# A nanobody against a response regulatory domain

How can a binder cover a greasy patch while also accommodating the charges at its edge? That is the problem posed by this target, a response regulatory domain-containing protein. The site offers hydrophobic side chains on a helix, bordered by loops carrying aspartates and prolines. Every structure and outcome here is computed, and none rests on measured binding.

Target sequence: MKKKLNCVLLVDDDKGTNFINQMIIKKADVAERIQTVLNGREALDFITNKGKYESAGDVFPQPMLTLLDINMPVMDGWEFLEAYHALEEHQKGKIIIVMLTTSLNPDDKTRAEGISEVSDFKNKPLSHEAFADIIKTHFPECF

Starting nanobody: EVQLVESGGGVVQPGGSLRLSCVASRISVSRVPTAWYRQTPGNQRDWLATIAPSGTLGYADSVKGRFTVSRDNAKNTVYLQMNSLRPEDTALYYCRDFRFDYWGQGTLVTVSS

Co-folded model of the target and the binder:
Amino acid sequence: MKKKLNCVLLVDDDKGTNFINQMIIKKADVAERIQTVLNGREALDFITNKGKYESAGDVFPQPMLTLLDINMPVMDGWEFLEAYHALEEHQKGKIIIVMLTTSLNPDDKTRAEGISEVSDFKNKPLSHEAFADIIKTHFPECF
Amino acid sequence: EVQLVESGGGVVQPGGSLRLSCVASRISVSRVPTAWYRQTPGNQRDWLATIAPSGTLGYADSVKGRFTVSRDNAKNTVYLQMNSLRPEDTALYYCRDFRFDYWGQGTLVTVSS
Repeated sequence: MKKKLNCVLLVDDDKGTNFINQMIIKKADVAERIQTVLNGREALDFITNKGKYESAGDVFPQPMLTLLDINMPVMDGWEFLEAYHALEEHQKGKIIIVMLTTSLNPDDKTRAEGISEVSDFKNKPLSHEAFADIIKTHFPECF
Repeated sequence: EVQLVESGGGVVQPGGSLRLSCVASRISVSRVPTAWYRQTPGNQRDWLATIAPSGTLGYADSVKGRFTVSRDNAKNTVYLQMNSLRPEDTALYYCRDFRFDYWGQGTLVTVSS
């Protein structure tokens, strides 16, 4: 692995799923930091350095990759994408957003394909193979 | 069909111990992550512990040091050893398979004087 991602953001309200995904990403050894948040509001706050993520410098780096669950309390994955779309361009960065779901619902896939900020759509929890595919596809400089 | 069957629940005094079992069929506990959750009425299921195929273990802060998850591959069974039980551990306990998102029917644990 030649380069590492500065941060992978995991957005899922299920702590059991977050543990599995962290384990997969840690084993791949492709990220300097893995940040977990439990809903879309926290994800927005992390990306924009607001709320409890207000800080200067590199304490909360903007993620290069976000793995986004659809169904969450407070702010779900679709509501997050809508709010993310409305951000100013300097706030968005160049984040690769991959949506995760428990099934490959054709309606959800079609909806996600219509959203320019969504780069990919995968089944959850991640497998080693699925995560490797994300990295190969979207971050070829890391393999 | 994949099935997960929990057992070992019961009534126990505070400070006591129980061992829960989750017997899997049509899926191997050695090849998929298996987790324990618990639920009280009116609340969402809370994650407690996971054992990954690699043997890697994870625990929620609320049970770390008191609960231990383990696996017997020959019996296709995942266990939850619960020590130093407290009244707030009273709940319906479920095991979960992450590959197909199956849940067992649950086994009831009651911690009371």

Numbering runs sequentially along each chain and follows no antibody convention.

At the start, the binder's framework Trp47 lies against target Lys15, Gly16 and Phe19. Its CDR2 loop covers target Phe19 and Met23, while CDR1 and CDR3 meet Ile20. Binder Tyr37 hydrogen-bonds to target Asp14, and Arg96 forms a salt bridge with it.

Each variant is compared with the baseline, the best design so far. Swapped residues always belong to the binder.

## Val29 to Ile, Leu57 to Ile

Val29 in CDR1 has no stable contact, and Leu57 in CDR2 only grazes target Phe19. These swaps score as roughly inconsequential for predicted binding, so the baseline stays. Both isoleucines behave like their predecessors, as is reasonable for conservative changes away from the main contacts.

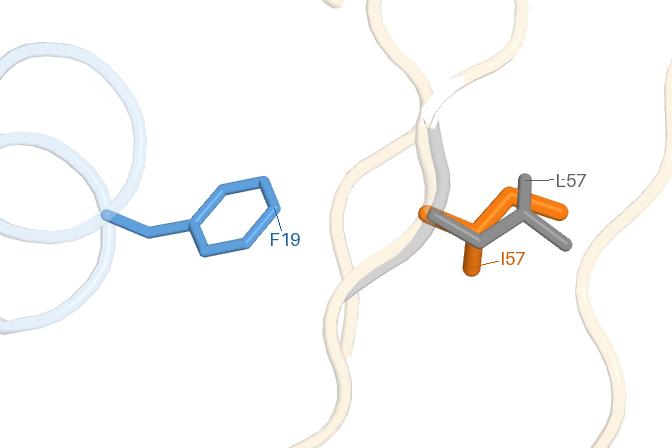
Leu57 to Ile beside target Phe19, with the old side chain gray, the new one orange and the target blue. Only one of the repeated predictions is pictured each time, with dashes for its possible hydrogen bonds; the discussion ignores those that don't recur across predictions.

## Pro33 to Leu, Ser54 to Asn, Gly58 to Thr, Arg96 to Tyr

Pro33 in CDR1 rests on target Ile20, and Arg96 in CDR3 pairs with Asp14. In CDR2, Ser54 makes no lasting contact and Gly58 brushes target Phe19. This variant is predicted to be a far worse binder and is dropped. It has no reliable pose, and the blame cannot be divided among four simultaneous swaps.

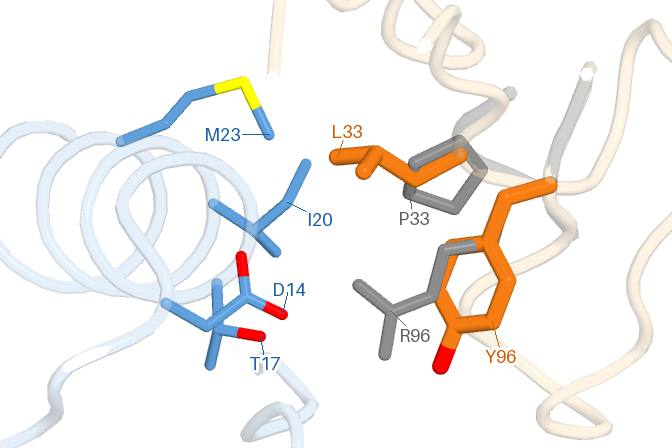
Pro33 to Leu and Arg96 to Tyr, laid onto the baseline pose near target Asp14, Thr17, Ile20 and Met23.

## Gly58 to Leu

Here only Gly58, at the edge of target Phe19, changes. The predicted effect on binding is a large reduction, and the swap is rejected. No convincing complex emerges. Leucine might seem a natural partner for an aromatic ring, but there may be no room for it.

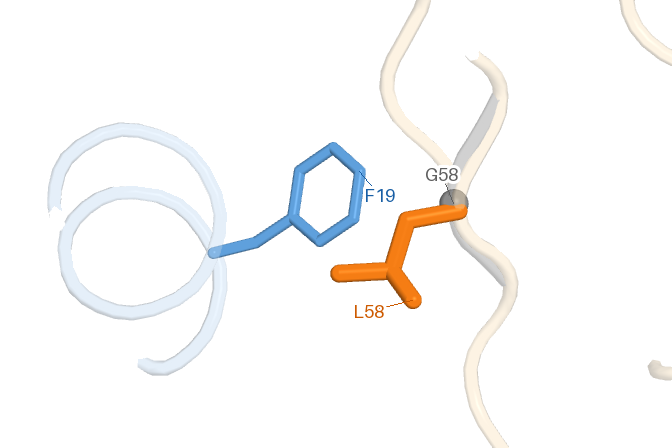
Gly58 to Leu, laid onto the baseline pose beside target Phe19.

## Gly58 to Ser

The same glycine beside target Phe19 now receives a small polar side chain. Predicted affinity is sharply down, again without a dependable pose, so Gly58 stays. Since both serine and leucine fail, the position probably needs either the space glycine leaves or its unusual backbone freedom.

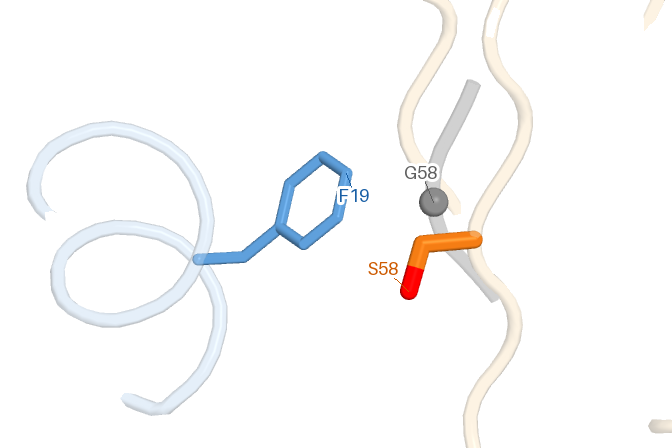
Gly58 to Ser beside target Phe19.

## Ala52 to Leu

Ala52 in CDR2 sets its methyl group against target Met23. With leucine there, predicted affinity rises, and this variant becomes the baseline. Leu52 reaches both Phe19 and Met23, although binder Thr56 loses its packing against Met23. The longer side chain likely buries more of the hydrophobic surface spanning these target residues, which lie about one helical turn apart.

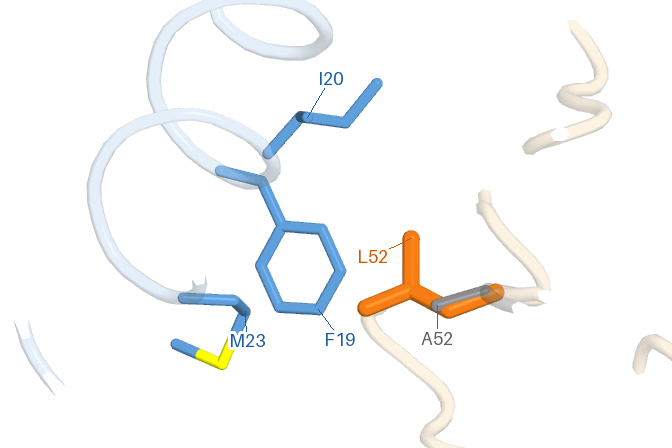
Ala52 to Leu among target Phe19, Ile20 and Met23.

## Thr56 to Glu, Phe98 to His

Thr56 in CDR2 now only skims target Phe19 and Met23, while Phe98 in CDR3 lies against Gly16, Ile20 and Pro125. These swaps leave predicted affinity about the same and are not adopted. Glu56 grazes Met23, and His98 keeps Gly16 and Ile20 but loses Pro125. Histidine's flat ring may substitute for much of phenylalanine's packing.

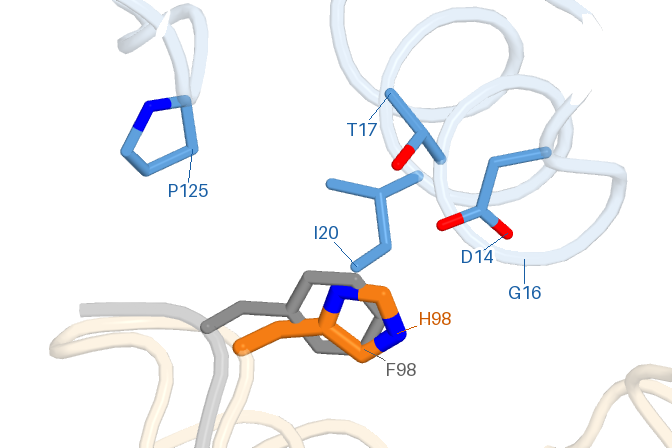
Phe98 to His near target Asp14, Gly16, Thr17, Ile20 and Pro125.

## Thr56 to Glu, Arg96 to Gln, Phe98 to His, Arg99 to Trp

The previous pair returns with two more CDR3 swaps, at Arg96, the partner of target Asp14, and Arg99, which has no stable contact. The computed verdict is beneficial, and all four enter the baseline.

Gln96 gives up the salt bridge, and Glu56 still just grazes target Met23. His98 meets target Ile20 and Pro125, while Trp99 lies on Pro125 and Ser127. Aromatic rings pack well against proline, so Trp99 is a plausible contributor, but its effect cannot be separated from that of Gln96 or of the combination.

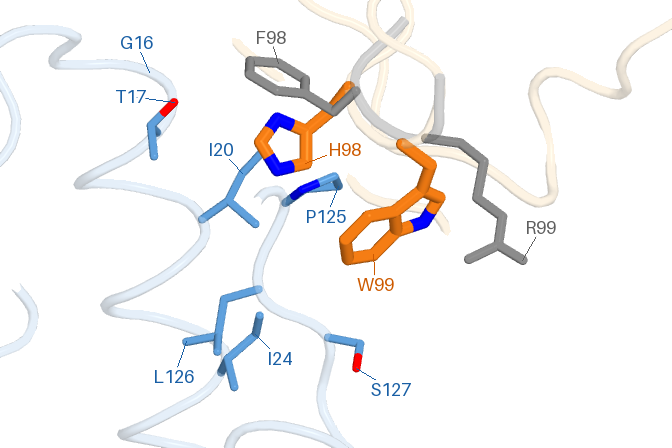
Phe98 to His and Arg99 to Trp near target Gly16, Thr17, Ile20, Ile24, Pro125, Leu126 and Ser127.

## Thr50 to Trp, Leu57 to Asp, Gly58 to Trp, His98 to Leu

Thr50 in CDR2 sits against target Phe19 and Ile20, Leu57 and Gly58 skirt Phe19, and His98 touches Ile20 and Pro125. The variant is modelled as a much poorer binder and is discarded. Its pose is unresolved. Losing Gly58 could be enough, so this says little about the other swaps.

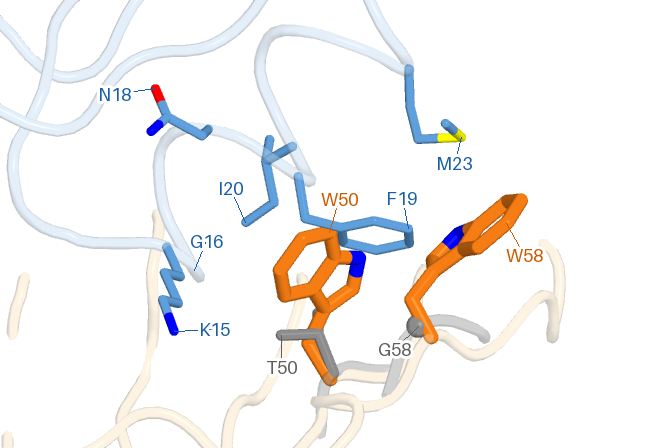
Thr50 to Trp and Gly58 to Trp, laid onto the baseline pose near target Lys15, Gly16, Phe19 and Ile20.

## Ser28 to Arg, Ser54 to Gly

Neither Ser28 in CDR1 nor Ser54 in CDR2 holds a contact with the target. The predicted effect is about neutral, and the baseline is unchanged. The replacements make no steady contacts either, which suggests that both positions lie outside the interface.

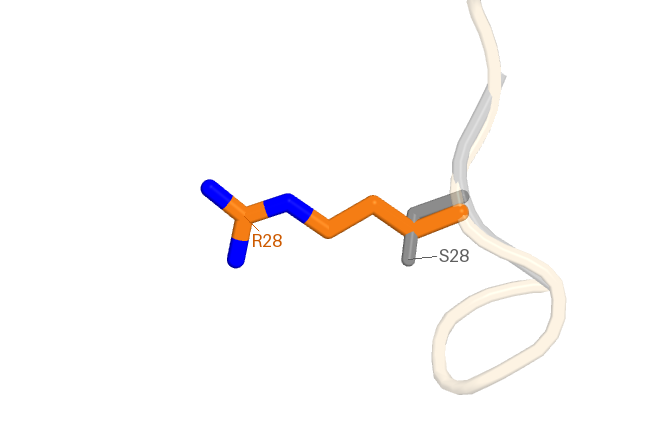
Ser28 to Arg, with no target residue close enough to draw.

## Pro33 to Lys, Leu52 to Tyr, Gly58 to Leu, Trp99 to Tyr

Pro33 meets target Ile20, Leu52 spans Phe19 and Met23, Gly58 borders Phe19, and Trp99 covers Pro125 and Ser127. Predicted affinity is far down, and nothing is kept. The variant cannot be placed with confidence. Gly58 to Leu did the same alone on the starting design, so the other swaps remain unjudged.

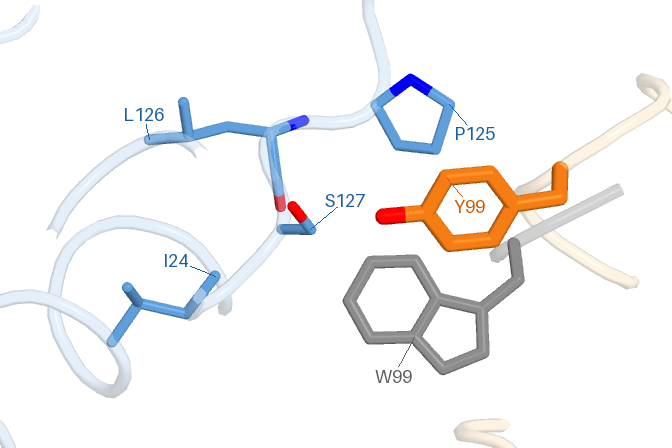
Trp99 to Tyr, laid onto the baseline pose near target Ile24, Pro125, Leu126 and Ser127.

## Ser30 to Ala, Ser54 to Gly

Ser30 in CDR1, like Ser54, has no persistent partner on the target. With both swapped, computed affinity holds roughly steady, and the baseline stands. Neither new residue engages the target, and the lost hydroxyl groups apparently contribute little.

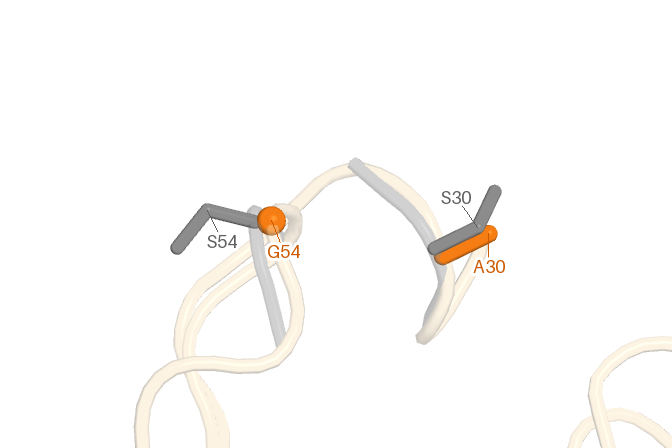
Ser30 to Ala and Ser54 to Gly, with no target residue close enough to draw.

## His98 to Thr

His98 bridges target Ile20 on the helix and Pro125 in a loop. Threonine here lowers predicted affinity greatly, so histidine stays. Thr98 keeps Ile20 but loses Pro125. That lost contact is unlikely to be the whole reason, because the earlier Glu56 and His98 variant also lacked it at no evident cost. More likely, a short branched side chain cannot fill the space that a ring does.

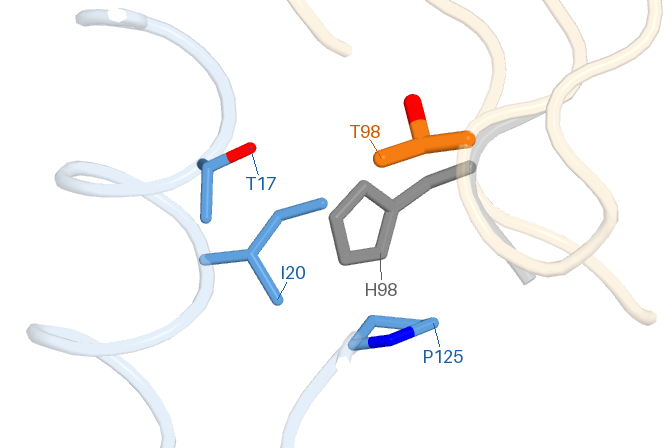
His98 to Thr near target Thr17, Ile20 and Pro125.

## Ser28 to Arg

Ser28, which has no steady target contact, is now swapped alone. The predicted verdict is inconsequential, and the swap is not carried forward. Arg28 finds no partner, so its added charge probably just faces solvent.

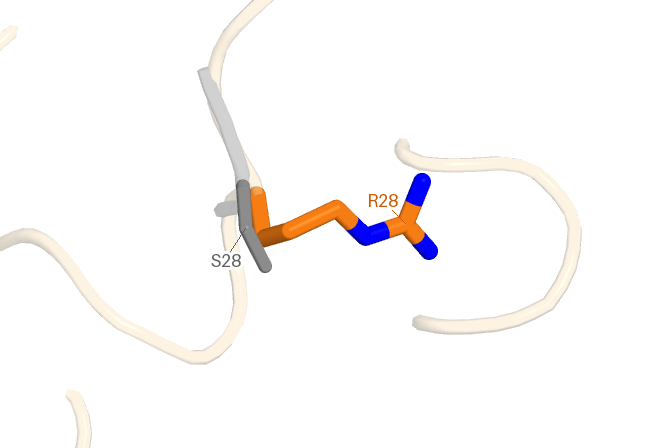
Ser28 to Arg, with no target residue near enough to appear.

## Thr50 to Ile, Leu52 to Met, Leu57 to Val, His98 to Trp

Thr50, Leu52 and His98 together cover target Phe19, Ile20, Met23 and Pro125, with Leu57 at the fringe of Phe19. This variant is expected to bind far worse and is set aside. No trustworthy pose is found, even with Gly58 intact. All the replacements are hydrophobic, which suggests that shape matters too, though no single swap can be blamed.

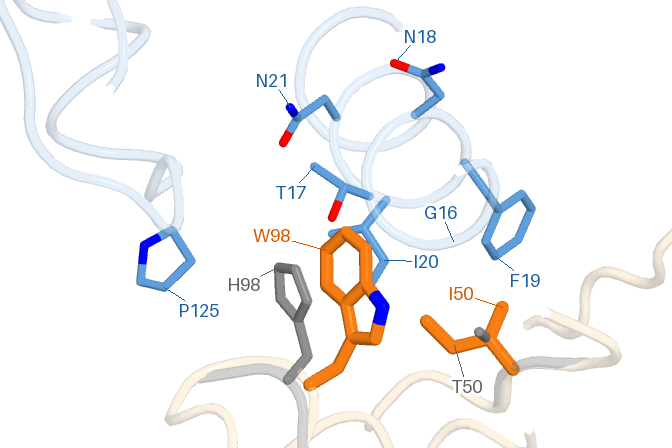
His98 to Trp and Thr50 to Ile, laid onto the baseline pose near target Gly16, Phe19, Ile20 and Pro125.

## Leu52 to Lys

Leu52 lies across target Phe19 and Met23. The modelled effect of lysine is a steep reduction in binding, and leucine is retained. The complex no longer has a well-defined pose. Burying a charge against these nonpolar residues is probably costly, a problem that neither alanine nor leucine poses.

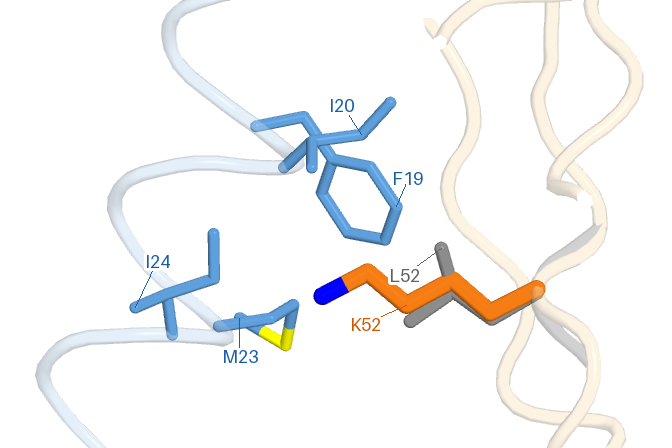
Leu52 to Lys, laid onto the baseline pose near target Phe19, Ile20, Met23 and Ile24.

## Thr50 to Phe, Gly58 to Val, His98 to Val, Trp99 to Asn

Thr50 and Gly58 adjoin target Phe19, Thr50 and His98 share Ile20, and His98 and Trp99 share Pro125. Computed affinity is heavily down, and the variant is rejected.

The binder adopts a different pose. Phe50 meets target Ile20 and Pro125, Val58 meets Gly16, and Val98 and Asn99 move to Met23. Val98 also makes a backbone hydrogen bond to target His128. Losing the glycine and both CDR3 rings may undo the original fit, and the new contacts evidently do not compensate.

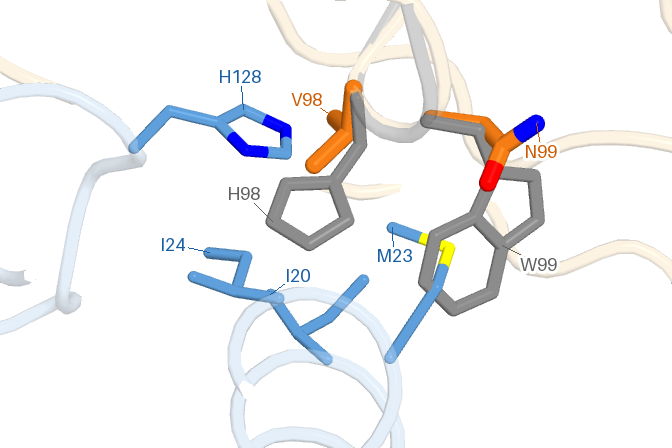
His98 to Val and Trp99 to Asn, with the old binder laid onto the new pose near target Ile20, Met23, Ile24 and His128.

## Arg31 to Asp, Phe100 to His

Neither Arg31 in CDR1 nor Phe100 in CDR3 has a lasting target contact. With these swaps, predicted affinity rises, and both join the baseline. Asp31 and His100 make no steady contacts either, so the contacts do not explain the gain. Altered overall charge or loop shape is possible, but neither swap is tested alone.

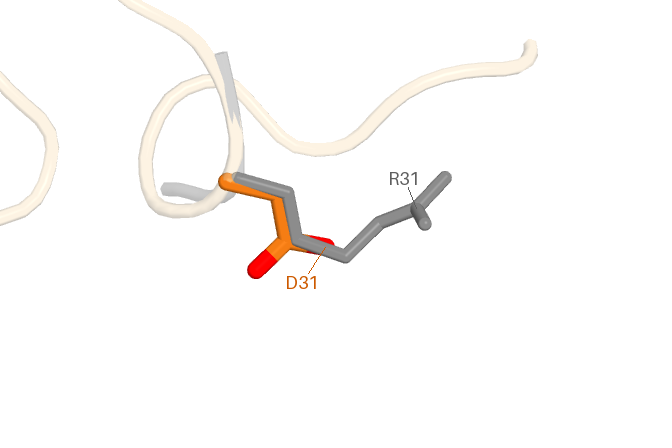
Arg31 to Asp, with no target residue close enough to draw.

## The resulting design

That last variant is the best overall, with a confidently modelled interface and far better predicted binding than the start. It carries Asp31, Leu52, Glu56, Gln96, His98, Trp99 and His100.

Final nanobody: EVQLVESGGGVVQPGGSLRLSCVASRISVSDVPTAWYRQTPGNQRDWLATILPSGELGYADSVKGRFTVSRDNAKNTVYLQMNSLRPEDTALYYCQDHWHDYWGQGTLVTVSS

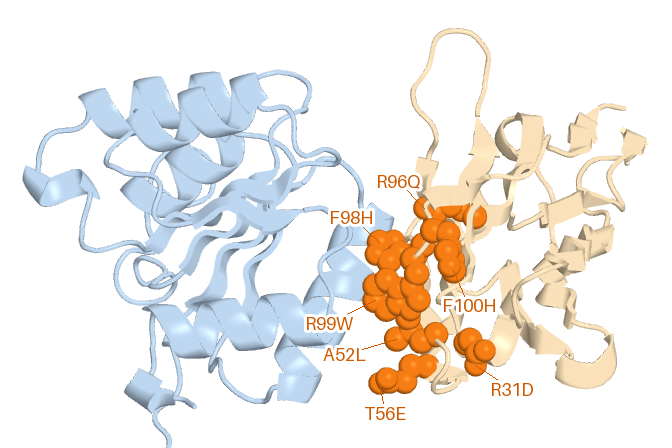
The whole final complex, with the target pale blue, the binder pale orange and the side chains that differ from the start as orange spheres.

## What this target asks of a binder

The predictions favor close nonpolar packing over target Phe19, Ile20 and Met23, extended to Pro125. At binder position 52 they favor leucine, spanning Phe19 and Met23. Position 98 suits a ring, either histidine or phenylalanine, against Ile20. Trp99 covers Pro125, though its benefit is seen only alongside other swaps.

Binder Pro33 on Ile20, Thr50 on Phe19 and Ile20, Trp47 on Lys15, Gly16 and Phe19, and Tyr37 hydrogen-bonded to Asp14 complete the interface. None is tested alone, so keeping them is the cautious choice. The salt bridge from binder Arg96 appears dispensable, and positions 28, 29, 30 and 54 appear tolerant.

The predictions argue against lysine at 52, threonine at 98 and any replacement of Gly58. Although that glycine hardly contacts the target, every variant lacking it is predicted to bind far worse.